Reshaping a minibinder for a Parcubacteria nucleotidyl transferase

An isoleucine projects from a helix of the target, with a tyrosine one turn away on either side. It lies in the binding site on a polymerase nucleotidyl transferase domain-containing protein from the Parcubacteria group, which a 74-residue minibinder meets mainly through its first helix. Nothing here has been assayed: all structures and effects on binding are a model's predictions.

Target sequence: MCPRGVKKMDIEIIKKKSAPVFKKYGIQSAAVFGSAARGENGPDSDIDFLVRLGDEMGVYKFIGLKYDLEDALGKNVDLVSDRAINKYIKPYIEKDLTLIYER

Starting binder: NPNILSPGELEAEPMAIWKRKHRRFIRTLEKVYAIMKENPNESVEKLGELIFEILKEEGIEASEEEIEALIAQQ

At the start, binder Leu29, Glu30 and Tyr33 surround that isoleucine, Ile63, while binder Met15 and Trp18 cover a second patch around target Ile89. Each trial edits the working design, meaning the best so far, and is compared with it.

Trial 1. Q73N, in the binder's final loop, is expected to enhance affinity and is kept. Gln73 touches target Glu56 and Met57 and hydrogen-bonds to Glu56 and Gly58, whereas the shorter asparagine only rests against Glu56. However, new backbone hydrogen bonds join binder Leu70 to target Val59 and binder Ala72 to target Gly58. This closer backbone pairing may outweigh the losses.

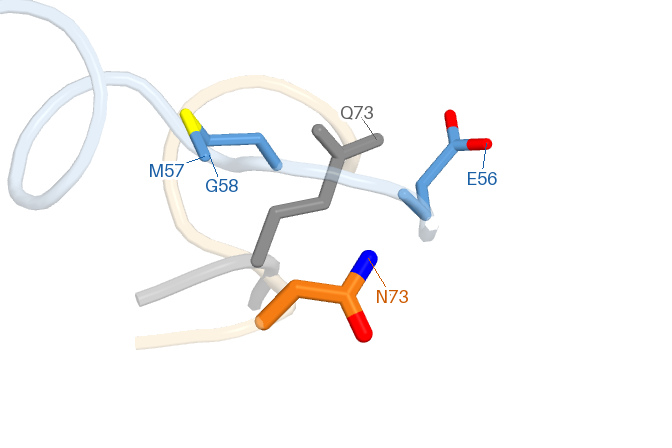
Q73N with the old side chain in gray, the new one in orange, and target Glu56, Met57 and Gly58 in blue. Throughout, dashed lines are the polar contacts of just the one model drawn; the text follows the consensus of the predictions, so the two can differ.

Trial 2. V32I, in helix 1, is expected to leave affinity about the same, so valine stays. Both side chains lie against target Val59, and the extra carbon finds no new partner. Binder Ala72 loses its backbone bond to target Gly58.

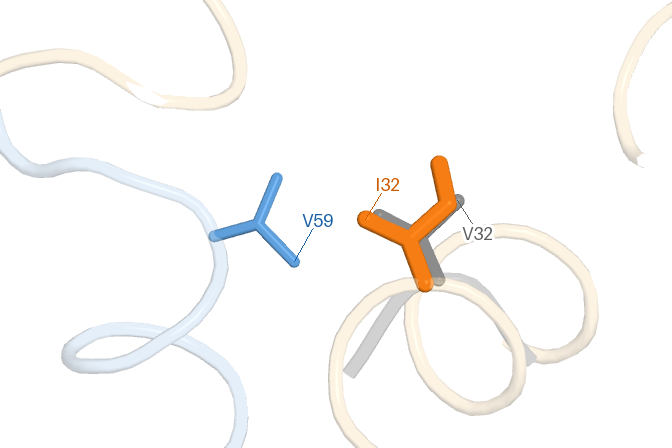
V32I beside target Val59.

Trial 3. P14A/M15Q/E30H is expected to reduce affinity sharply and is discarded. In the working design, loop residue Pro14 and helix residue Met15 contact target Tyr92, Met15 also reaches Ile89 and Ile93, and Glu30 forms a salt bridge with target Lys66. The variant cannot be placed reliably on the target. Lost hydrophobic contact is a plausible cause, but no single edit can be blamed.

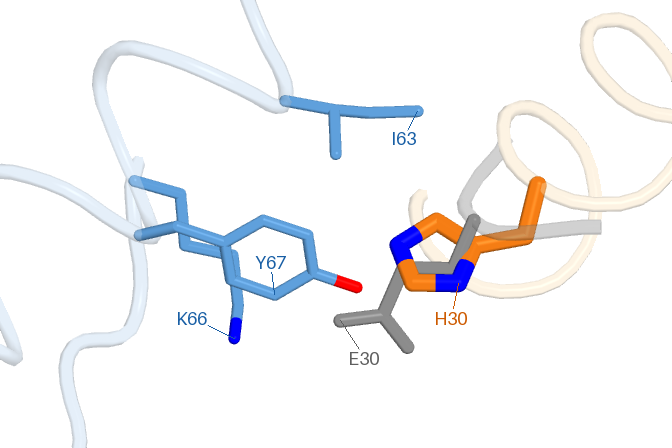
E30H with target Ile63, Lys66 and Tyr67.

Trial 4. E30R, in helix 1, is expected to reduce affinity, and glutamate remains. Arginine still touches target Ile63 and hydrogen-bonds to Tyr67, but gives up the Lys66 salt bridge and the packing against Tyr67. Together, those losses may explain the decline.

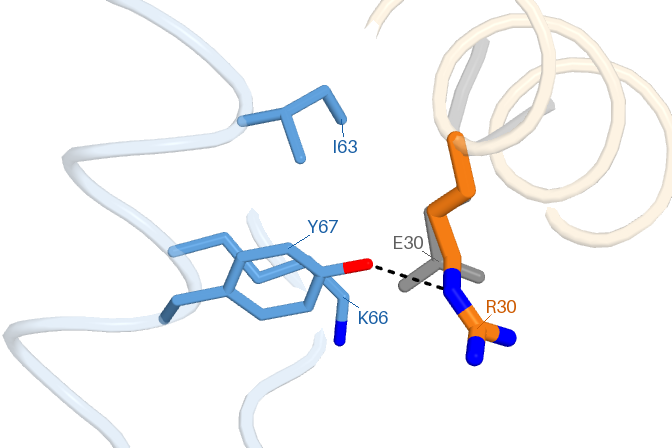
E30R with target Ile63, Lys66 and Tyr67.

Trial 5. With P14K, predicted affinity hardly moves, and the edit is dropped. Lysine leaves target Tyr92 and only grazes Ile89. Binder Glu11 takes up contact with Tyr92, which suggests that this loop can compensate.

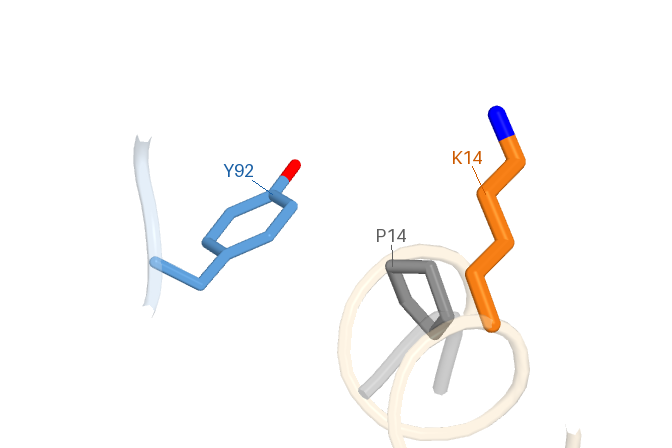
P14K near target Tyr92.

Trial 6. I26M/L29A/M36L, all in helix 1, is expected to enhance affinity and becomes the working design. Where Ile26 meets only target Lys66, the longer, flexible methionine also reaches Phe62 and Ile63. Ala29 and Leu36 both release target Val59 while keeping Ile63 and Tyr60, respectively. Binder Trp18 gains a hydrogen bond to the backbone of target Ala84, and binder His22 one to target Asp78, although some contacts go, including a salt bridge to target Asp48. The helix may sit better overall, but this trial cannot divide the credit.

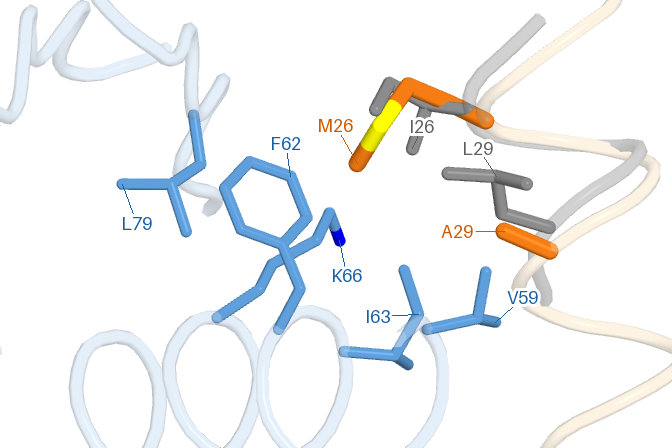
I26M and L29A among target Val59, Phe62, Ile63, Lys66 and Leu79.

Trial 7. Y33I is expected to reduce affinity greatly and is rejected. From helix 1, the tyrosine spans target Tyr60, Ile63, Gly64 and Tyr67, while isoleucine reaches only the first two. The new hydrogen bonds of binder Trp18 and His22 also disappear. A broad ring probably suits the open surface left by glycine, which has no side chain.

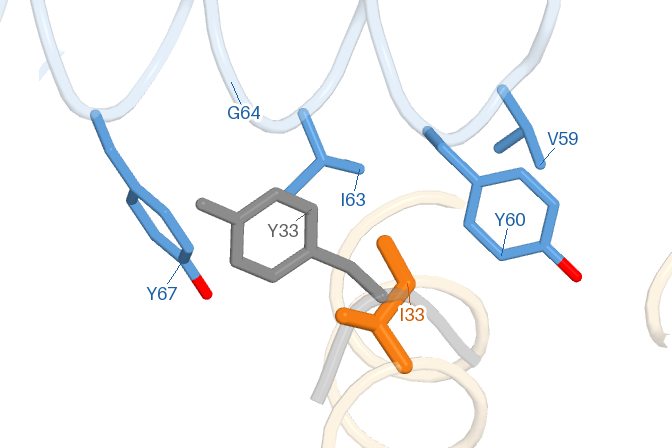
Y33I with target Val59, Tyr60, Ile63, Gly64 and Tyr67.

Trial 8. M26Q/A29Q/E30D is expected to reduce affinity steeply, so the working design stands. All three original helix residues touch target Ile63, and the variant has no dependable bound structure. Ringing a hydrophobic side chain with polar groups is probably costly, though the edits are not separated here.

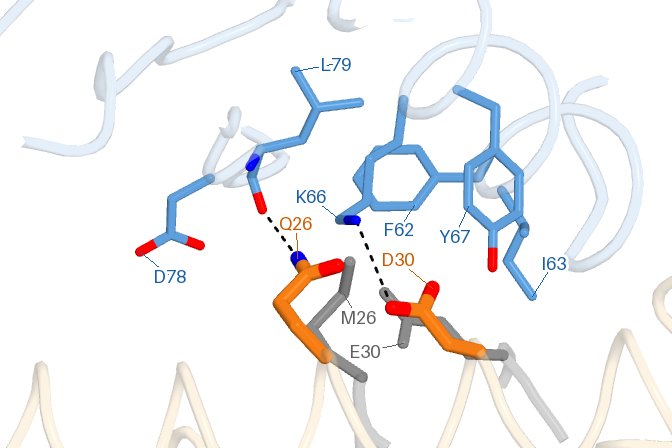
M26Q and E30D with target Phe62, Ile63, Lys66, Tyr67, Asp78 and Leu79.

Trial 9. K37S, further along helix 1, makes little difference to expected affinity and is not kept. Lysine only brushes target Tyr60, while serine hydrogen-bonds to it. Such a bond may gain little if it merely replaces one to water.

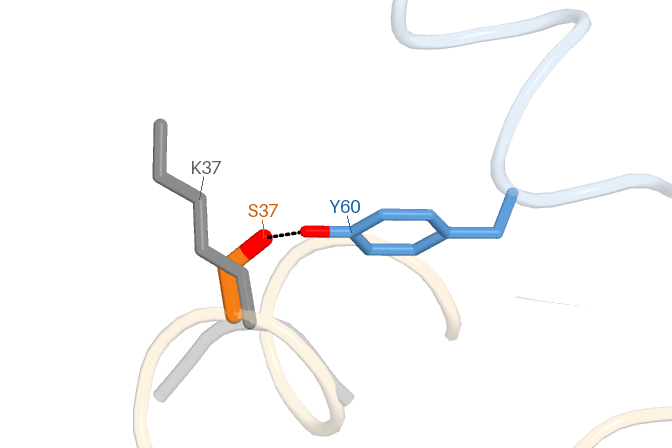
K37S beside target Tyr60.

Trial 10. E30M is expected to enhance affinity and joins the working design. The salt bridge to target Lys66 goes, but methionine lies against that lysine as well as Ile63 and Tyr67, and binder Phe25 now meets target Phe62. Lysine has a long hydrocarbon stem, and packing there appears to serve better than pairing with its charge.

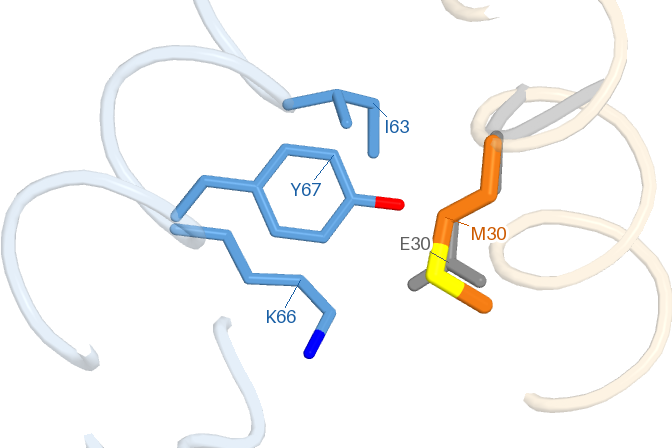
E30M with target Ile63, Lys66 and Tyr67.

Trial 11. R24L is expected to have little effect on affinity, and arginine stays. Although this position is on helix 1, neither side chain makes lasting contact with the target.

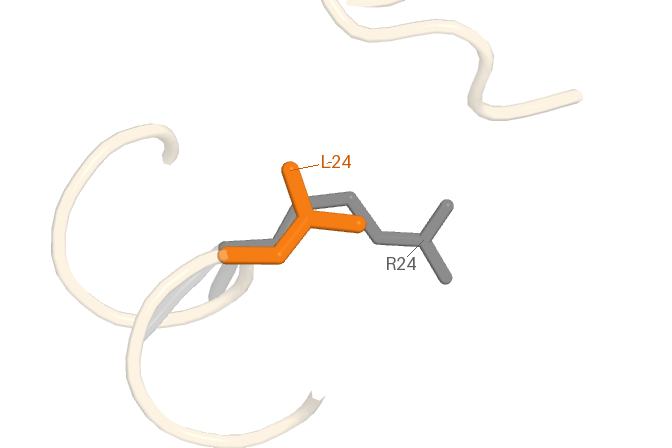
R24L, with no target residue close enough to draw.

Trial 12. L36W is expected to reduce affinity by a wide margin and is discarded. Tryptophan keeps leucine's contact with target Tyr60 and adds Val59, so the contacts do not explain the loss. Its bulk may be hard to accommodate at this end of helix 1.

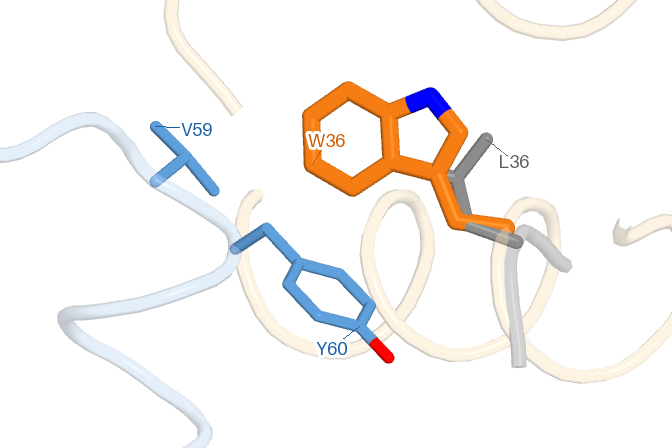
L36W with target Val59 and Tyr60.

Trial 13. Predicted affinity holds steady with E13R, which is not adopted. The loop glutamate only skims target Asn86, Tyr88 and Ile89, and arginine finds no stable partner, so reversing the charge seems to disturb little.

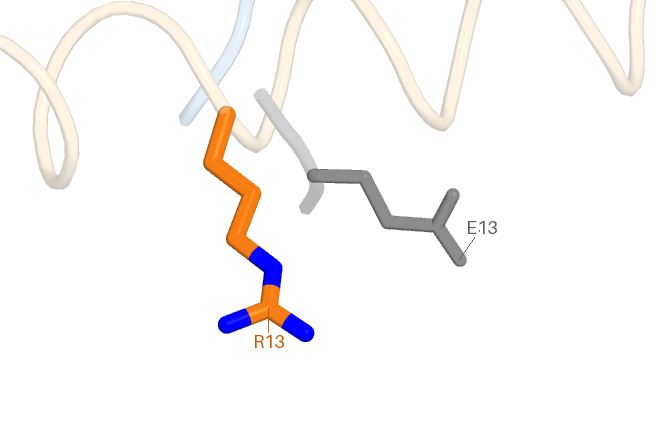
E13R, with the old binder laid onto the new pose and no target residue close enough to draw.

Trial 14. A29L, which restores the starting residue, is expected to reduce affinity strongly, so alanine stays. Leucine regains target Val59, but the binder shifts. Some earlier contacts return, while binder Trp18 and His22 lose their hydrogen bonds and Phe25 leaves target Phe62. This isolates one edit from trial 6 and suggests that a small residue here lets the whole helix settle.

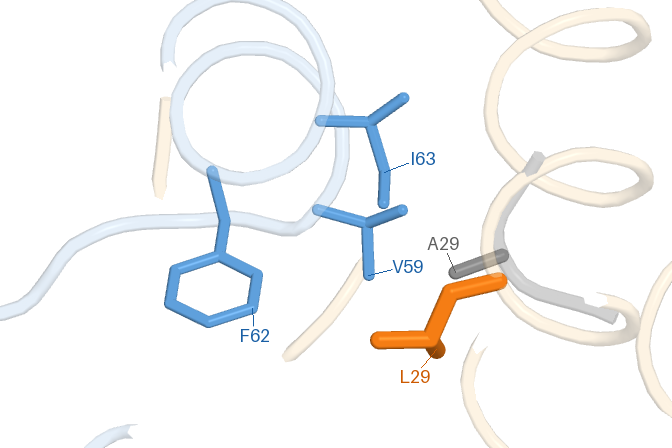
A29L with target Val59, Phe62 and Ile63.

Trial 15. M30K/I60V/A69R is expected to leave affinity roughly unchanged and is not carried forward. Binder positions 60, in a loop, and 69, in helix 3, have no persistent target contact before or after. Lys30 brings a like charge near target Lys66, yet packs against both Ile63 and Tyr67. Arginine in trial 4 lacks that Tyr67 packing, so fit may matter more than charge, although the accompanying edits leave this uncertain.

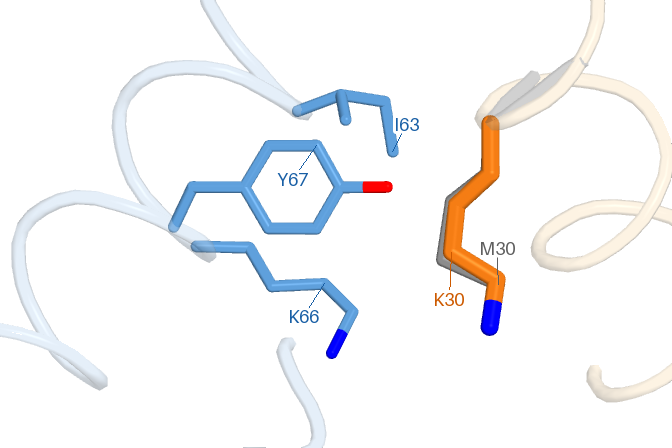
M30K with target Ile63, Lys66 and Tyr67.

Trial 16. A12M brings no appreciable change in expected affinity and is set aside. The loop alanine touches target Tyr88, whereas methionine holds no steady contact, suggesting that this interaction contributes little.

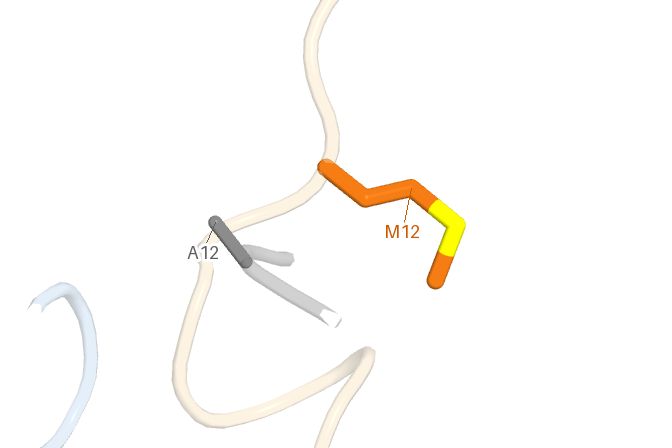
A12M, with the old binder overlaid on the new pose and no target residue near enough to show.

The best design is the one from trial 10. It carries I26M/L29A/E30M/M36L/Q73N, which together are expected to enhance affinity greatly over the start, and its interface is predicted with confidence.

Final binder: NPNILSPGELEAEPMAIWKRKHRRFMRTAMKVYAILKENPNESVEKLGELIFEILKEEGIEASEEEIEALIANQ

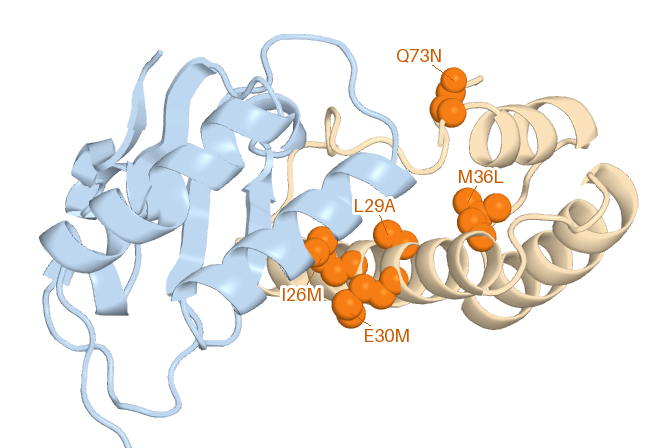
The final complex, with the target pale blue, the binder pale orange and the side chains that differ from the start as orange spheres.

For this target, the predictions favor a helix fitted closely around target Ile63. On the binder, that means flexible hydrophobic side chains such as methionine at 26 and 30, a small alanine at 29, a broad tyrosine at 33 and a medium-sized leucine at 36, though Met26 and Leu36 arrive only as part of a group. Binder Met15, Trp18 and His22 cover the second patch, including target Val80, Ile89 and Tyr92, but none is tested alone. Asparagine is preferred to glutamine at binder position 73.

The predictions disfavor leucine at binder position 29, arginine at 30, isoleucine at 33, tryptophan at 36, and several polar replacements at once around target Ile63. The edits tried at binder positions 12, 13, 14, 24, 32 and 37 offer no expected gain.